The starting design is a nanobody against a DUF4258 domain-containing protein from Planctomycetia.

Target: MRHRFLWDDEPDIGNVDHIAEHGLTTDDVESAFEDIQKHTTSRSSGRPAIWGVTDDGRMIFVAYEVIDKDENLIYVHTAFEKESD

Starting nanobody: EVQLVESGGGVVQPGGSLRLSCAASGSSVSKAIMAWYRQAPGKQRELVALILANGITYSADSVKGRFTISRVNAKDTVYLQMNSLRPEDTALYYCYMILRVGGPDYHYWGQGTLVTVSS

Predicted complex (target, then binder):
């Protein structure tokens, strides 16, 4: 079942700008959810999280919140690329 | 401290209408995702409607076309207009806030307001 995403483009407050600070687009995050490598939790917040691979092959971490379990609707809180080294 | 206080619940006949209010204090509703959830006896809490900081709204399929979420920033208040009420809408209705501030975000729940739809 595909995930549905709530994207808030309100400047500075919304999650679109937040992930853009890490060089990621909404498409990057959505594609990573189609290629999940691991389900985990965020150490800093305790939120559910994934490691997933974007369409262009980057491994990213995504922490999110489940807004509607029945519709698989989520709000992404943060996302960032796995660092080398 | 952020507090959410719901009001407007009550007993109404099928086909009737109610408007729920959620007054926020300690933070602005304009900077948050605001939502209404409900929980009927013996059931899990479920989303009813939400409104994003950018104003986009979402409603659950079960209430789509009948319930409308809105926000009045000047009053720091979020509303749920409930029309064409049915007995299955009977539940405790909760206001919910997601507030993002520069780092960790915060989640707040109200105490709930009861809606009973019965003949």

Numbering is sequential along each chain, with no antibody scheme. The nanobody's CDR2 meets the target's Leu6 and the acidic loop from Asp8 to Glu10. CDR1 touches target Ile13 and Tyr75, CDR3 reaches the strand residues Arg47, Glu65 and His77, and the framework lies against target Ile67 and Asp68.

All structures and effects here are computed rather than measured, with each effect resting on a prediction model's score for the interface.

## Mutant 1: position 53

The first mutation is alanine 53 to isoleucine, in CDR2. The alanine touches target Glu10 and hydrogen-bonds through its backbone to Asp8. Predicted affinity rises, and this becomes the current lead. Isoleucine keeps the bond and rests against target Asp8, Glu10 and Ile13, probably filling space that a methyl group leaves empty.

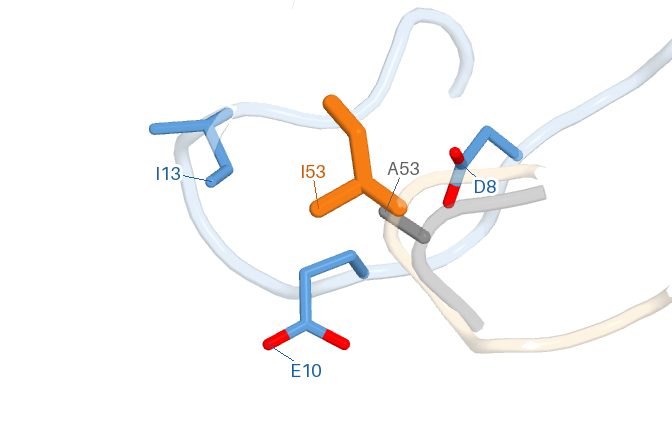
Alanine 53 to isoleucine beside target Asp8, Glu10 and Ile13, with the old side chain gray, the new one orange and target residues blue. These views use one predicted model apiece and draw its polar contacts as dashes; the text goes by what most predictions agree on, which may be fewer bonds.

## Mutant 2: position 53

Isoleucine 53 to glycine removes the side chain lying against target Asp8, Glu10 and Ile13. The predicted loss is large. Glycine only grazes Asp8 and Glu10 and lacks the backbone bond, suggesting that nonpolar bulk helps seat CDR2.

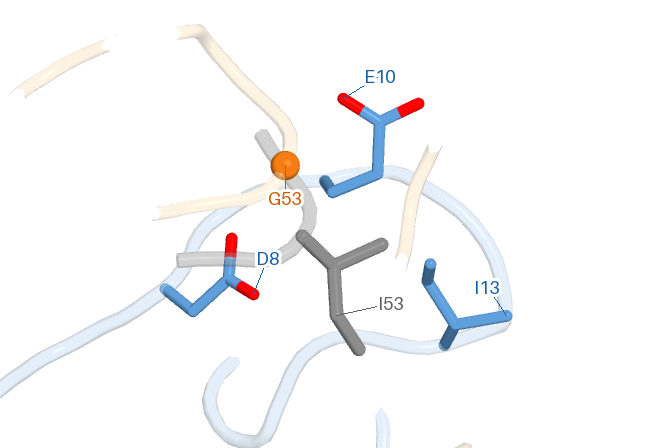
Isoleucine 53 to glycine, with target Asp8, Glu10 and Ile13.

## Mutant 3: position 52

Leucine 52 to tyrosine changes a CDR2 residue that contacts target Asp8 in the current lead. The mutant is far inferior by the score. No reliable binding arrangement emerges, so crowding by the ring is only a guess.

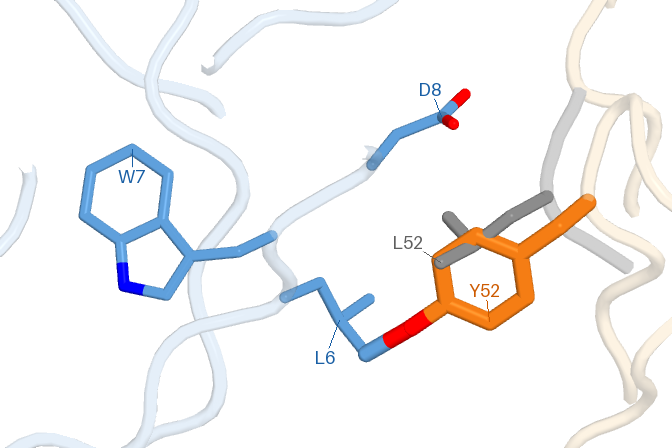
Leucine 52 to tyrosine, with target Leu6, Trp7 and Asp8.

## Mutant 4: position 105

Aspartate 105 to threonine alters CDR3. The aspartate forms a salt bridge with target Arg47 in the starting design but has no consistent contact in the current lead. Predicted affinity falls sharply. Threonine just brushes target His77. The contacts explain little, though a negative charge near Arg47 may matter even without a fixed pairing.

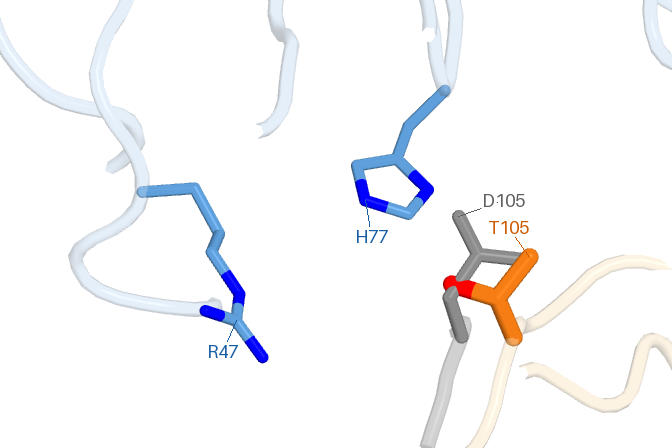
Aspartate 105 to threonine, with target Arg47 and His77.

## Mutant 5: position 96

Tyrosine 96 to valine replaces a CDR3 residue that lies against target Glu65 and hydrogen-bonds to it. This is predicted to be harmful. Valine seems too short to reach the target, and framework Tyr37 and Leu47 lose contacts with target Ile67 and Asp68, respectively. A new bond from the nanobody's His107 to Glu65 evidently does not compensate.

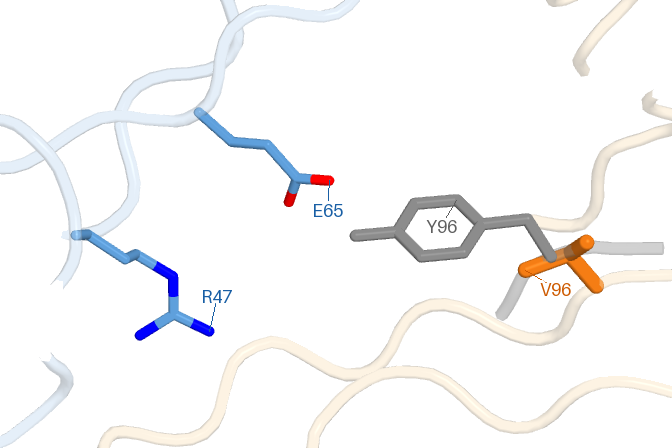
Tyrosine 96 to valine, with target Arg47 and Glu65.

## Mutant 6: position 52

Leucine 52 to tryptophan puts the largest side chain where leucine meets target Asp8. The mutant is predicted to bind much worse. As with tyrosine, its placement is uncertain, which would fit a site with little spare room.

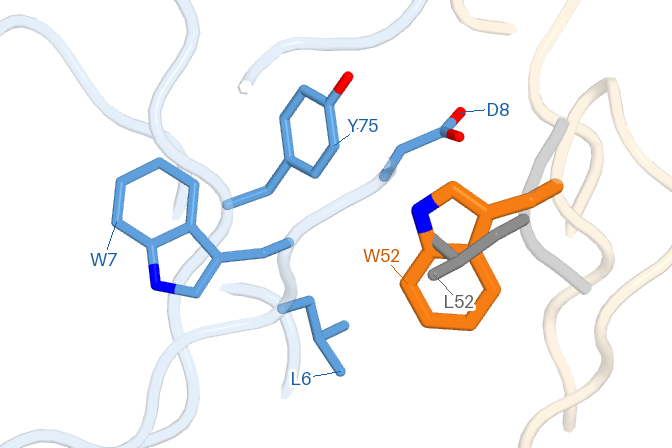
Leucine 52 to tryptophan, with target Leu6, Trp7, Asp8 and Tyr75.

## Mutant 7: position 58

Tyrosine 58 to tryptophan swaps a CDR2 ring that hydrogen-bonds to target Asp68 and touches Leu73. A large predicted loss follows. Tryptophan keeps the Leu73 contact but not the bond, so the tyrosine hydroxyl probably matters.

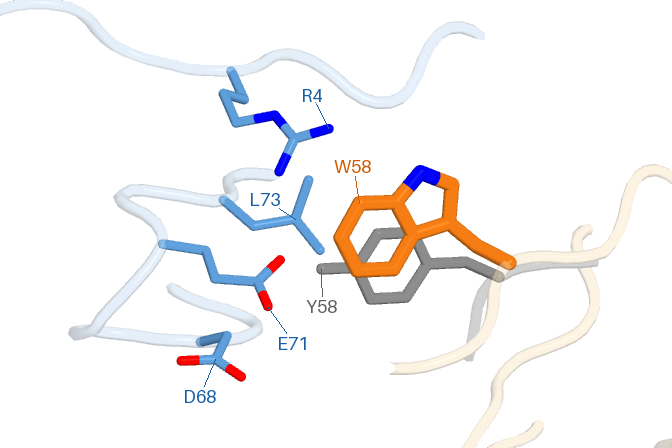
Tyrosine 58 to tryptophan, with target Arg4, Asp68, Glu71 and Leu73.

## Mutant 8: position 96

Tyrosine 96 to arginine places a positive charge where the tyrosine touches and hydrogen-bonds to target Glu65. By the score, it is far inferior. Arginine does form a salt bridge with Glu65, but may be repelled by the target's nearby Arg47. With valine also inferior, the site appears to favor a ring carrying a hydrogen-bond donor.

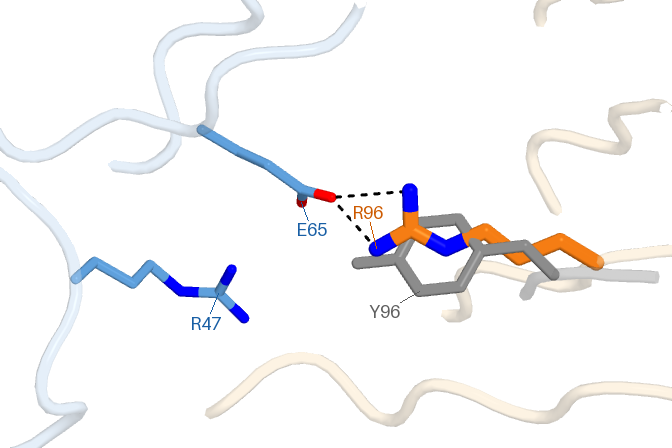
Tyrosine 96 to arginine, with target Arg47 and Glu65.

## Mutant 9: positions 50 and 105

Leucine 50 to isoleucine is paired with aspartate 105 to threonine. Leu50 in CDR2 touches target Leu6, while Asp105 has no regular partner. Predicted affinity drops steeply. Ile50 still meets Leu6 and Thr105 stays unengaged, but the nanobody shifts and its Arg100 loses target Ile13 and Tyr75. Thr105 alone gives a large predicted loss, so the effect of Ile50 is unclear.

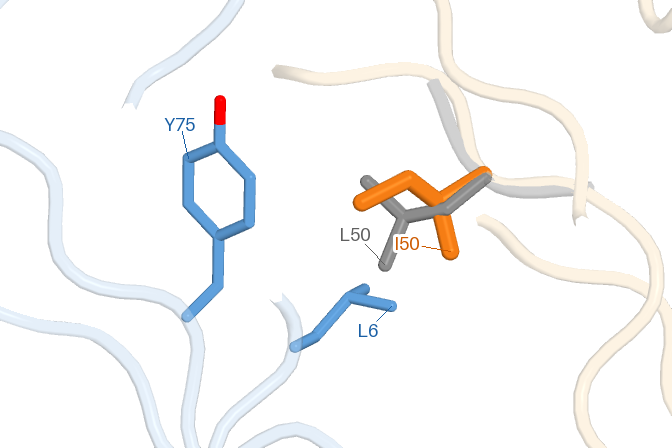
Leucine 50 to isoleucine near target Leu6 and Tyr75, with the old nanobody overlaid on the new pose.

## Mutant 10: position 107

Histidine 107 to threonine changes a CDR3 residue that only skims target Arg47. The result is a predicted gain, and the mutant becomes the current lead. Threonine lightly touches Arg47 and Glu65. The nanobody's Asp105 gains a backbone hydrogen bond to Arg47, while its Arg100 loses packing against target Tyr75. The smaller side chain may let CDR3 settle closer to Arg47.

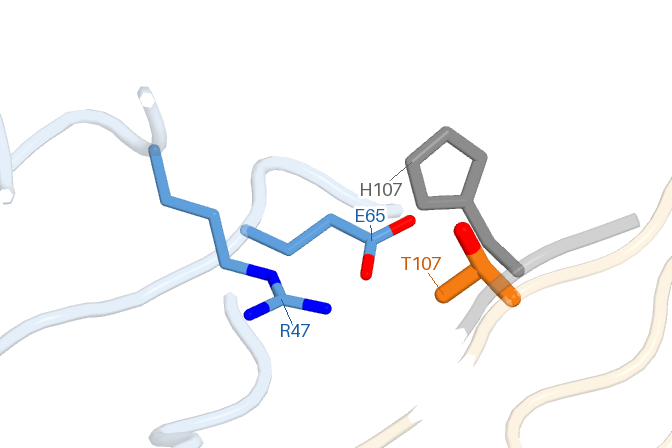
Histidine 107 to threonine, with target Arg47 and Glu65.

## Mutant 11: position 104

Proline 104 to isoleucine alters a CDR3 position with no lasting target contact. It is predicted to be helpful and is carried forward. Isoleucine also stays clear of the target. Elsewhere, the nanobody's Gln44 hydrogen-bonds to target Lys69, and its Arg100 trades a bond to Tyr75 for one to the Gly14 backbone. Removing proline's backbone constraint may allow a better loop shape.

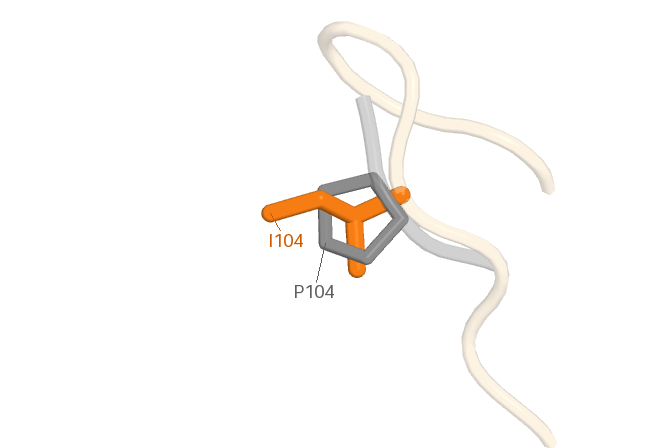
Proline 104 to isoleucine, with no target residue near enough to draw.

## Mutant 12: position 52

Leucine 52 to glycine strips away the side chain that meets target Asp8. Predicted affinity falls. Glycine hardly reaches Asp8, and the nanobody's Leu50 loses target Ile67, although its Ile98 gains Tyr75. An unfilled gap is the likely cost, a milder one than that of tyrosine or tryptophan.

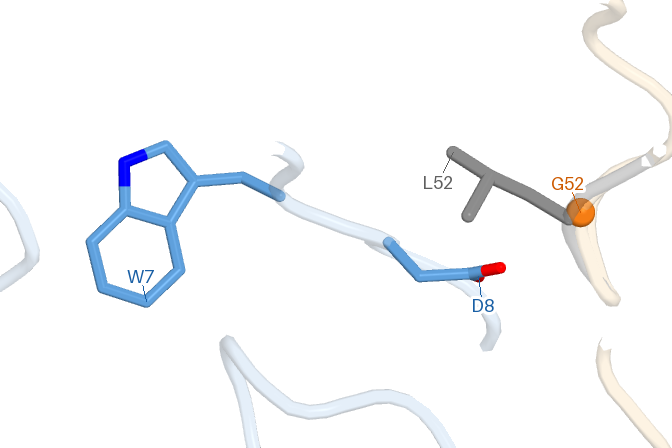
Leucine 52 to glycine, with target Trp7 and Asp8.

## Mutant 13: positions 33 and 56

Isoleucine 33 to valine comes with isoleucine 56 to asparagine. Ile33 in CDR1 touches target Tyr75, while Ile56 in CDR2 has no stable contact. The pair is superior by the score and joins the current lead. Val33 keeps Tyr75, and Asn56 remains unengaged. The nanobody's Ile98 gains Tyr75, while its Gln44 and Arg100 lose bonds to target Lys69 and His77, respectively. Packing around Tyr75 may improve, but neither mutation can be credited alone.

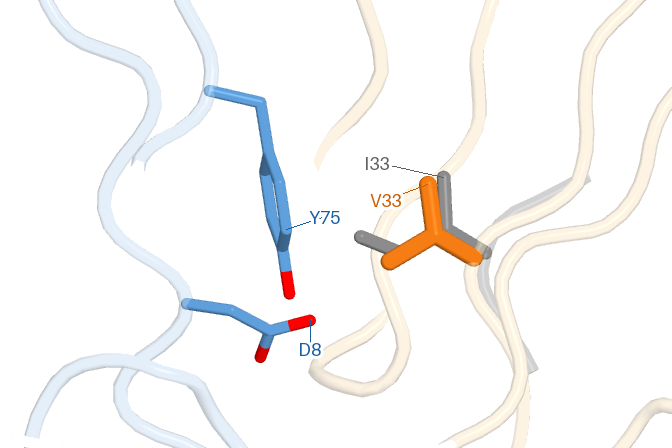
Isoleucine 33 to valine, with target Asp8 and Tyr75.

## Mutant 14: position 52

Leucine 52 to phenylalanine introduces a purely nonpolar ring where leucine touches target Asp8. It is predicted to be very harmful. The ring reaches target Leu6, Trp7 and Asp8, but the nanobody's Leu50 and Asn54 lose packing against Ile67 and Asp8, respectively. It probably pushes its neighbors out of place, consistent with the other aromatics here.

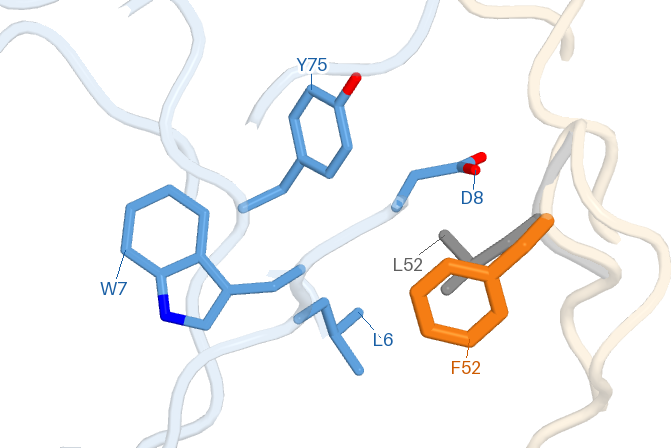
Leucine 52 to phenylalanine, with target Leu6, Trp7, Asp8 and Tyr75.

## Mutant 15: position 54

Asparagine 54 to tyrosine replaces a CDR2 residue that touches target Asp8 and Glu10, hydrogen-bonds to Asp9, and bonds through its backbone to Asp8. The mutant is predicted to bind far worse. Tyrosine retains the backbone bond and the Glu10 contact but loses the rest. A compact amide seems better suited to this acidic loop.

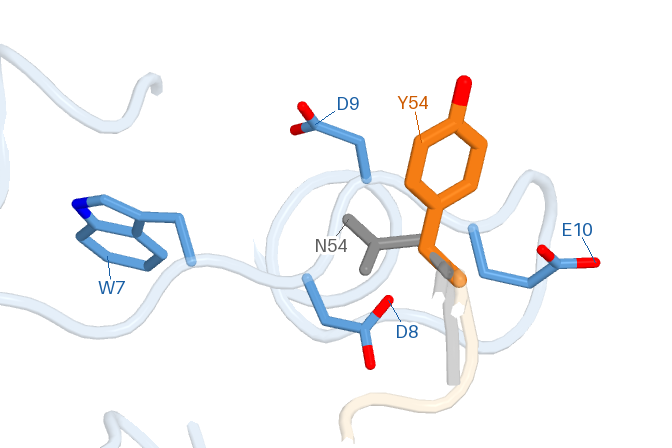
Asparagine 54 to tyrosine, with target Trp7, Asp8, Asp9 and Glu10.

## Mutant 16: positions 98 and 100

Isoleucine 98 to phenylalanine accompanies arginine 100 to leucine in CDR3. Ile98 lies against target Tyr75 and His77, while Arg100 touches His18 and hydrogen-bonds to the Ile13 backbone. Together they give a large predicted loss. Both new residues keep the packing, but leucine cannot supply the bond. The nanobody's Asp105 gains a salt bridge to target Arg47 yet loses its backbone bond there and its packing against His77, and Tyr96 lies less closely against target Glu65. Either the missing bond or the larger ring could be responsible.

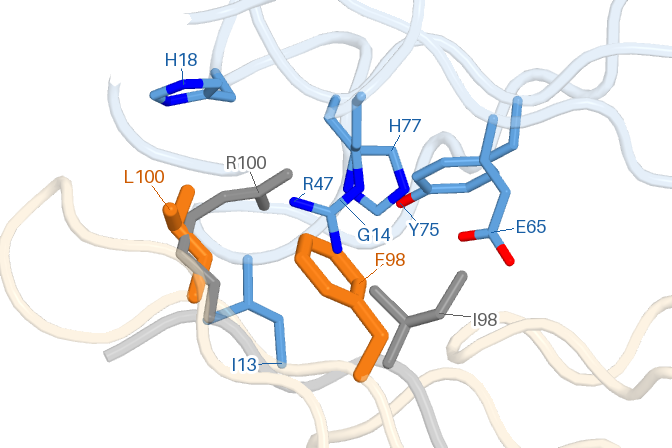
Isoleucine 98 to phenylalanine and arginine 100 to leucine, with target Ile13, His18, Arg47, Glu65, Tyr75 and His77.

## The final design and what the target favors

Mutant 13 is the best overall, carrying Val33, Ile53, Asn56, Ile104 and Thr107. It is predicted to bind far better than the starting design, with a confidently modelled interface.

Final nanobody: EVQLVESGGGVVQPGGSLRLSCAASGSSVSKAVMAWYRQAPGKQRELVALILINGNTYSADSVKGRFTISRVNAKDTVYLQMNSLRPEDTALYYCYMILRVGGIDYTYWGQGTLVTVSS

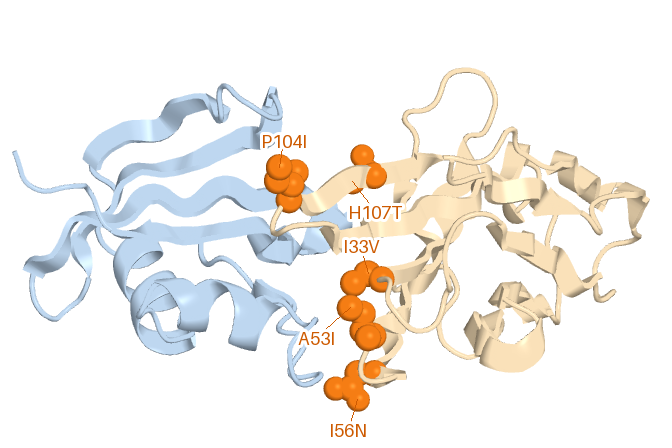
The final complex, with the target pale blue, the nanobody pale orange and side chains that differ from the start as orange spheres.

The predictions favor a closely fitted CDR2 against the target's Asp8 to Glu10 loop: a medium aliphatic residue at 52, isoleucine reaching target Ile13 at 53, and a compact hydrogen-bonding amide at 54. Tyrosines suit 58 and 96, where they bond to target Asp68 and Glu65.

Near target Arg47 and His77, the preference is for aspartate at 105, with threonine at 107 and isoleucine at 104 apparently helping indirectly. Aliphatic residues at 33 and 98 cover target Tyr75, and Arg100 bonds to the Ile13 backbone, though these three are tested only in pairs of mutations. The nanobody's Tyr37, Leu47 and Leu50 complete the interface around target Ile67.

The predictions argue against aromatics at 52, tyrosine at 54, glycine at 52 or 53, threonine at 105, and trading either hydrogen-bonding tyrosine for the alternatives tried, even one that forms a salt bridge.